# Editing a minibinder against a Tenacibaculum lipocalin-like protein

The target is a lipocalin-like domain-containing protein from Tenacibaculum. Its site spans part of a helix, several strands and neighboring loops, mixing hydrophobic and polar side chains.

Target sequence: MKKLKTLGVLLICLIVNISCSDNDSNVELSDKQNLTKKTWTFDKFKFLDSSNNNGKYTSEDFQNKVNTLYNSLTMEFNDSGKGTLKSNSSQLIKNFTWKLTDNKLEMTLPNPNEATDDVVTYNITINNSQLALTMTEELVIFINGDELNVRGLQYYK

Starting binder, 69 residues in three helices: MDKKYYWQLFIAILELLAKIIEKETGKPPTAEEVEKAFEKFQKQYSKYRNGELSKEEFKEYIKRLEDAA

Modelled complex:
């Protein structure tokens, strides 16, 4: 059964492999499949806007600050709807849950010490080599002690 | 005020604390060291959220962390 079926399966696999070879050259993975198949490493932040900057800091200032803060950050999304956020520099490991509906990614970070869950929503664009998270709400950062709200794109590779 | 992503703020604070610890000890921090320092931050943050610490006092605290890193 194992090896004799291999000869018959080989002939079928040759026909199927010709189709699979086309499949290999033309396979389009779903956004969920792309998201879950690799560990995503932070690449760069692109500034979009800030509700409270009032002209004080440039887009480069925001980009440099966020790039510094996130430079060792990785994310992994598994098929169960769970994920892991890691930072090598701080030894941070945070578990989260996630849900992808079309291009909308919702990430939930349970924090019993905060009494509230943080639900973060992104619009995503993804392929096999780049994940772009477009922020739908602002994050809070500090530049020279100033509390600033910033929205942008987070790129992962 | 618009909704803000506070867990990402906490990631940024953890990175600052890690840099402070490494500067003080001369070696990469352990997870326990970062966690203990973060507990101190969480106490200050809780005071800020419940009104025991003013916005200006909390901004000064954050600036001291940034300056120490």
């Amino acid at each position: 059964m194992k090896k004799l079926k291999t000869l018959g399966v080989l002939l079928i696999c040759l026909i199927v492999n010709i189709s699979c070879s086309d499949n290999d050259s033309n396979v389009e993975l779903s956004d969920k499949q792309n998201l879950t198949k690799k560990t995503w490493t932070f690449d760069k932040f692109k500034f979009l806007d800030s509700s409270n900057n009032n002209g004080k800091y440039t887009s480069e200032d925001f980009q440099n600050k966020v790039n510094t803060l996130y430079n060792s950050l990785t994310m992994e999304f598994n098929d169960s709807g769970k994920g892991t956020l890691k930072s090598n520099s701080s030894q941070l490991i945070k578990n989260f849950t996630w849900k992808l509906t079309d291009n909308k990614l919702e990430m939930t970070l349970p924090n019993p010490n905060e009494a509230t869950d943080d639900v973060v929503t992104y619009n995503i664009t993804i392929n096999n080599s780049q994940l772009a998270l477009t922020m739908t709400e602002e994050l809070v950062i500090f530049i020279n002690g100033d509390e600033l709200n910033v929205r942008g794109l987070q790129y992962y590779k | 005020m618009d909704k803000k992503y506070y867990w990402q703020l906490f990631i940024a604070i953890l990175e600052l604390l890690a840099k402070i610890i490494e500067k003080e000890t001369g070696k990469p921090p352990t997870a326990e060291e970062v966690e203990k320092a973060f507990e101190k931050f969480q106490k200050q943050y809780s005071k800020y959220r419940n009104g025991e610490l003013s916005k200006e006092e909390f901004k000064e605290y954050i600036k001291r962390l940034e300056d120490a890193a």

All structures and binding outcomes here are model predictions, not measurements. Each step edits the parent, the best design so far, and is compared with it.

## 1. What does K4R + I62M do?

Binder K4, in the opening loop, makes no lasting contact, while I62 in helix 3 rests on target F142. The calculation strongly favors the pair, which is carried forward.

R4 also lacks a stable partner, and M62 stays on F142. Binder Y6, F10 and I13 gain contacts with target N111, K94 and F142, respectively. Flexible methionine may let the binder settle better, but neither edit can be credited alone.

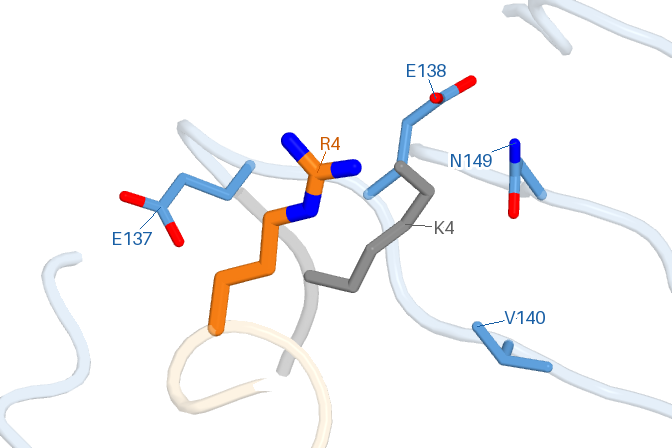
K4R near target E137, E138, V140 and N149, with the old side chain gray, the new one orange and target residues blue. Throughout, dashed lines are the polar contacts of just the one model drawn; the discussion ignores those that don't recur across predictions.

## 2. How does F10P + L16N fare?

In binder helix 1, F10 lies against target L92 and K94, and L16 grazes target L69. The edits are expected to hurt badly and are dropped.

P10 loses both contacts, while N16 remains at the fringe of L69. Proline lacks the backbone NH needed for helical hydrogen bonding, so it may distort this helix.

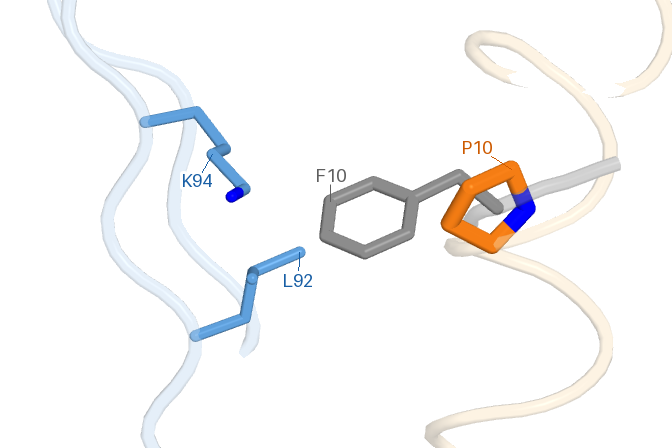
F10P with target L92 and K94.

## 3. What about A12G + A18I?

Both binder alanines are in helix 1: A12 brushes target L69 and Y70, and A18 meets target S90. The calculation strongly disfavors this pair, so the parent stays.

The new residues keep those contacts, but binder I11 loses target L73 and binder V34 loses S90. Glycine may loosen the helix, or branched isoleucine may crowd the serine loop.

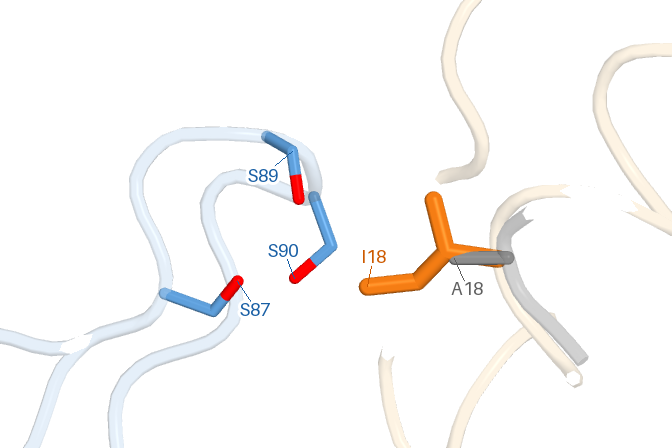
A18I with target S87, S89 and S90.

## 4. What follows from W7M + M62T?

Binder W7, in helix 1, nestles against target L109, D118 and V120, and M62 touches target F142. The combination is predicted to be harmful and is not kept.

M7 retains L109 and hydrogen-bonds to D118 through its own backbone, but loses V120. T62 keeps F142 and bonds to the backbone of target G145. These polar gains may not repay the loss of tryptophan's broad ring.

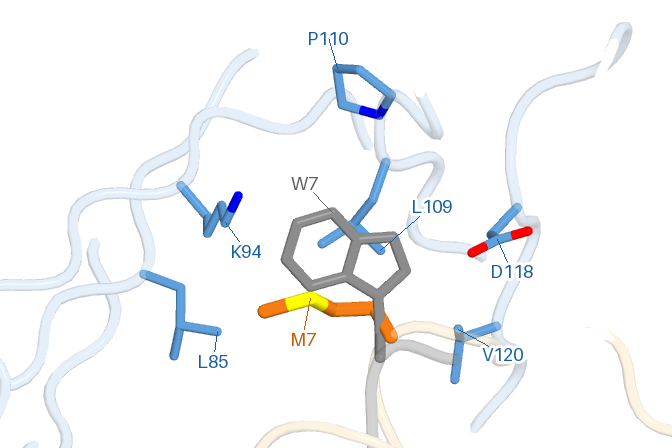
W7M with target L85, K94, L109, P110, D118 and V120.

## 5. How does E15T + P29L compare?

Binder E15, in helix 1, touches target L69 and hydrogen-bonds to target S87, S89 and S90. Binder loop residue P29 skims target S89 and Q91. These edits are expected to hurt and are discarded.

L29 rests against S90 and Q91. T15 bonds to the L69 backbone but loses the serines, probably because it is too short to reach them.

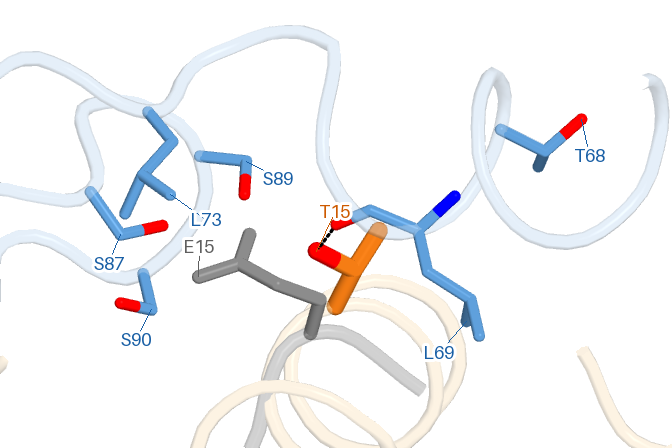
E15T with target T68, L69, L73, S87, S89 and S90.

## 6. What does P29A do?

Binder P29 has only glancing contact with target S89 and Q91. Alanine is predicted to be harmless but no improvement, so the parent remains.

The A29 backbone hydrogen-bonds to Q91, while binder E15 loses its bond to S89. The gain and loss may cancel.

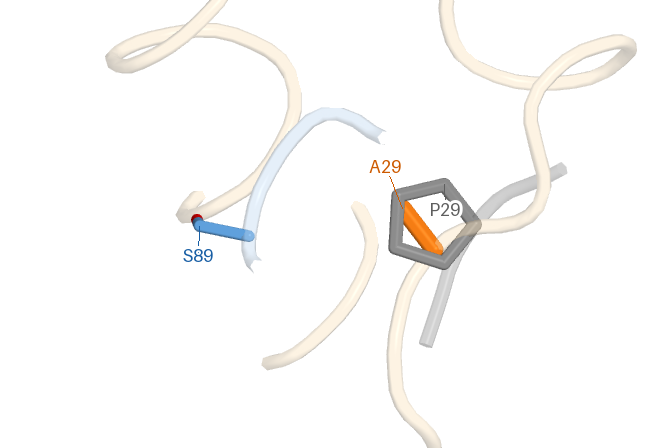
P29A with target S89.

## 7. What about A12F?

Binder A12 only just reaches target L69 and Y70. Phenylalanine is predicted to be helpful, and this design becomes the parent.

F12 contacts target K65, L69, I141 and F142. Its ring likely fills a hydrophobic gap between the target's helix and strand. Binder L16 and K19 also settle against L69, and binder K3 gains target E114.

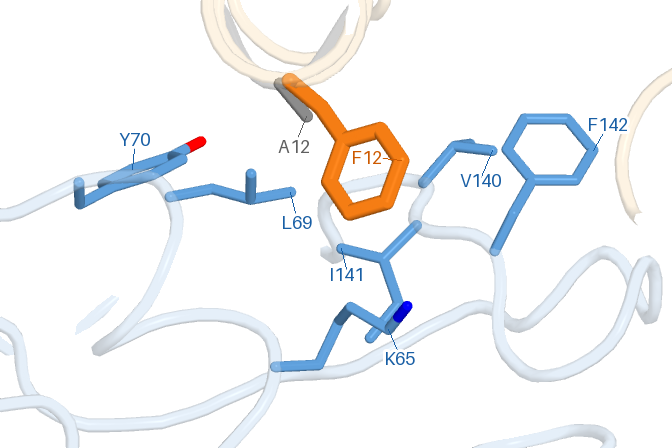
A12F with target K65, L69, Y70, V140, I141 and F142.

## 8. How does L16Y + A18V fare?

Binder L16 now leans on target L69, and A18 on target S90. The pair is heavily disfavored by the calculation and is dropped.

Y16 keeps L69 and hydrogen-bonds to target K65, while V18 touches target S89 and S90. However, binder E15 loses its S90 bond and binder K19 loses target T68. Either larger side chain could be displacing helix 1.

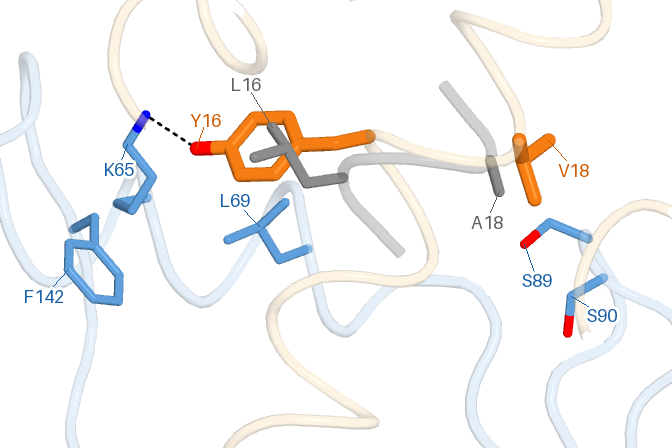
L16Y + A18V with target K65, L69, S89, S90 and F142.

## 9. What follows from L16F?

Binder L16, against target L69, is now edited alone. Phenylalanine is expected to hurt substantially, and leucine stays.

F16 hardly reaches L69, and binder E66 loses target F142 and I143. Asparagine and tyrosine here also belong to poorly scoring designs, suggesting that both leucine's shape and its hydrophobicity suit this spot.

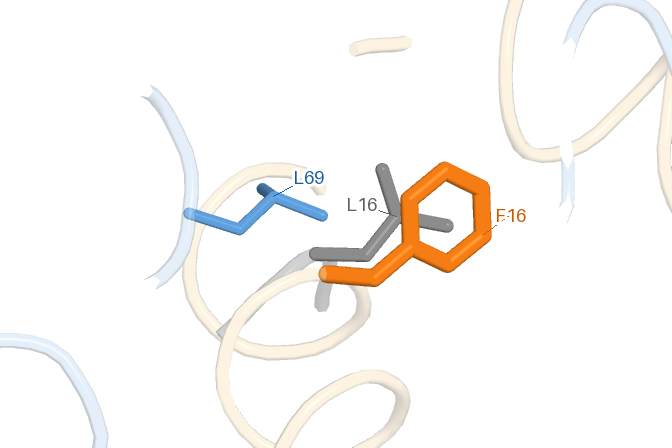
L16F with target L69.

## 10. How does F12Y + K19V compare?

Binder F12 sits among target K65, L69, I141 and F142, while K19, further along helix 1, lies on target T68 and L69. The edits are predicted to be very harmful and are not kept.

Y12 preserves the ring's contacts and adds a bond to the F142 backbone. V19 loses T68 and only brushes L69. Losing lysine's reach or burying a hydroxyl could be responsible.

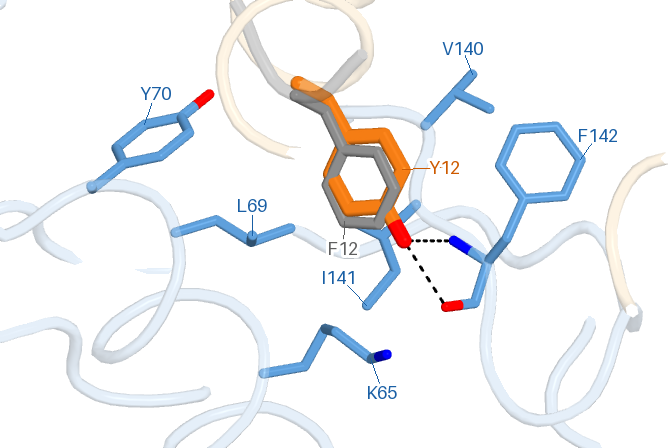
F12Y with target K65, L69, Y70, V140, I141 and F142.

## 11. What does I13F do?

Binder I13, in helix 1, lightly touches target F142. The calculation disfavors the edit, leaving the parent in place.

F13 meets F142 more fully, but binder I11 loses target L73, E15 its bond to target S90, and L16 target L69. The ring may improve one contact by shifting the whole helix.

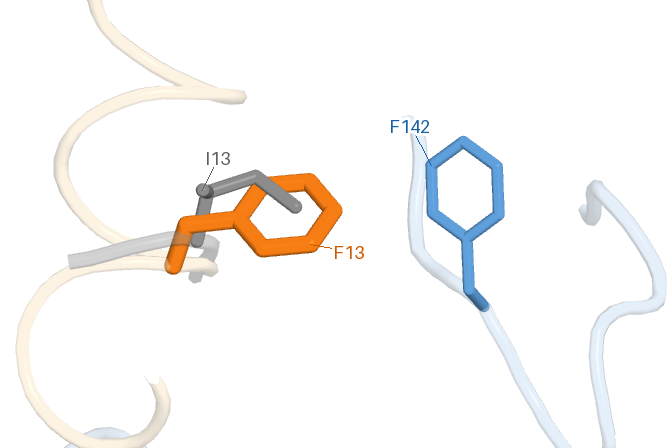
I13F with target F142.

## 12. What about I11Y + E15Y?

Binder I11, in helix 1, fits against target Y70, L73 and L85, and E15 bonds to target S87, S89 and S90. The calculation goes strongly against the two tyrosines, which are discarded.

Y11 loses L85 but reaches target L69 and L92 and bonds to S87. Y15 lies on target T68 and L69, away from the serines. Losing glutamate's bonds is a plausible cost, as is crowding, since binder F12 loses target I141.

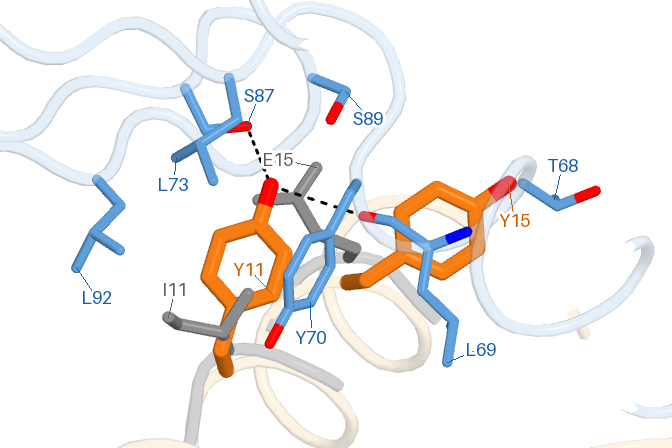
I11Y + E15Y with target T68, L69, Y70, L73, S87, S89 and L92.

## 13. How does K59Y fare?

Binder K59, in helix 3, touches target G145 and forms a salt bridge with target D146, though it lies near positively charged target K56. Tyrosine is expected to hurt, so lysine stays.

Y59 keeps only G145. The salt bridge apparently outweighs any repulsion from K56.

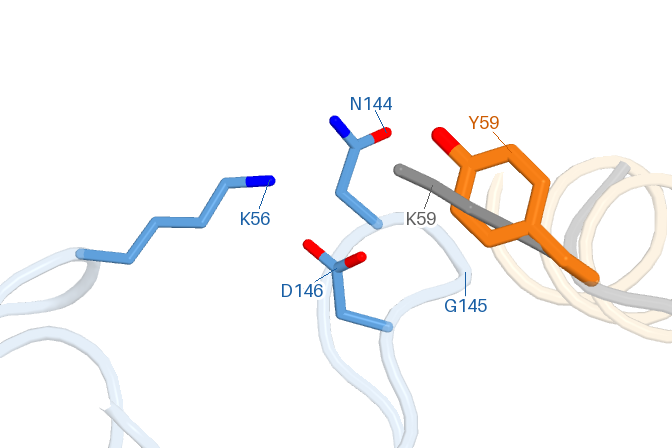
K59Y with target K56, N144, G145 and D146.

## 14. What follows from Q8N + E15Q?

In binder helix 1, Q8 rests on target L139, and E15 touches target L69 and bonds to the serine cluster. This pair is predicted to be harmful and is dropped.

N8 keeps L139. Q15 keeps the serine bonds and adds others to target S72 and the L69 backbone, so the contacts do not explain the result. Charged glutamate may accept stronger hydrogen bonds, or shortening residue 8 may matter.

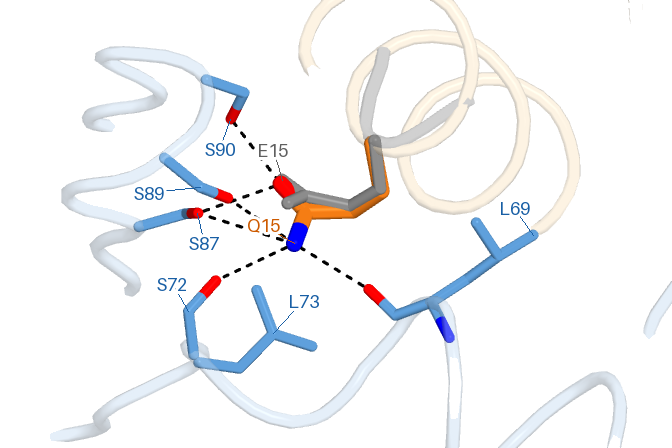
E15Q with target L69, S72, L73, S87, S89 and S90.

## 15. How does F12V + E15T compare?

Binder F12 spans target K65, L69, I141 and F142, while E15 engages target S87, S89 and S90. The edits are strongly disfavored by the calculation, and the parent stands.

V12 touches only target L69 and L139, and T15 again trades the serines for the L69 backbone. Both replacements seem too short, and both favor helices less.

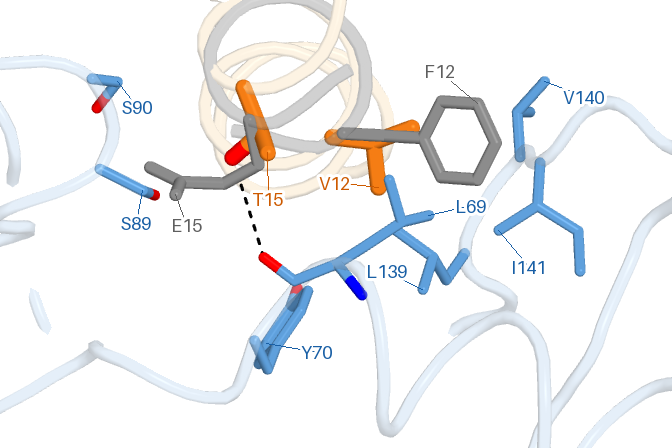
F12V + E15T with target L69, Y70, S89, S90, L139, V140 and I141.

## 16. What does K3I + F10L do?

Binder K3, in the opening loop, forms a salt bridge with target E114, and F10 lies along target K94. The pair is expected to help and is carried forward.

I3 has no lasting partner, while L10 keeps K94. The binder's R4 backbone now bonds to K94, and binder Y5 moves from target V140 to N111 and P112. The loop may find a better seat, though the edits' contributions cannot be separated.

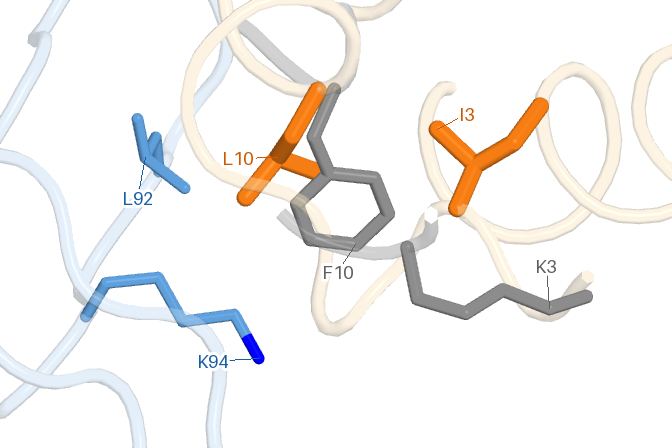
K3I + F10L with target L92 and K94, the old binder laid onto the new pose.

## What this target wants from a binder

The best design comes from step 16 and carries K3I + K4R + F10L + A12F + I62M. The calculation favors it greatly over the start and is confident in its interface.

Final binder: MDIRYYWQLLIFILELLAKIIEKETGKPPTAEEVEKAFEKFQKQYSKYRNGELSKEEFKEYMKRLEDAA

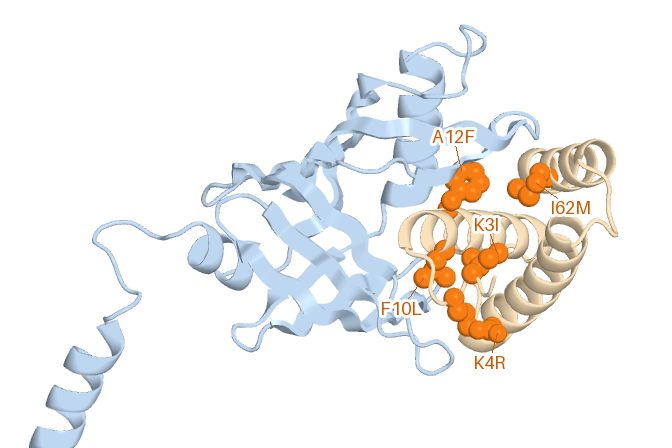
The final complex, target pale blue and binder pale orange, with side chains that differ from the start as orange spheres.

The predictions favor a closely fitted hydrophobic face on binder helix 1. W7 covers target L85, F96, M107, L109 and V120, and I11 meets target Y70, L73 and L85. Phenylalanine at 12, the only edit predicted to help in isolation, bridges target L69 to I141 and F142. Leucine at 16 suits target L69.

Around that face, the predictions favor binder E15 for the target's serines, small A18 beside target S90, and long K19 across target T68 and L69. On binder helix 3, M62 rests on target F142, while K59 and E66 pair with target D146 and K65. Much of this evidence comes from paired edits or unedited contacts, so it is less certain.

The predictions argue against phenylalanine at binder positions 13 and 16 and against giving up the K59 salt bridge. More tentatively, they discourage proline or glycine within helix 1, branched residues at 18 and replacing E15. An added contact is no guarantee of better predicted binding, especially when its neighbors lose theirs.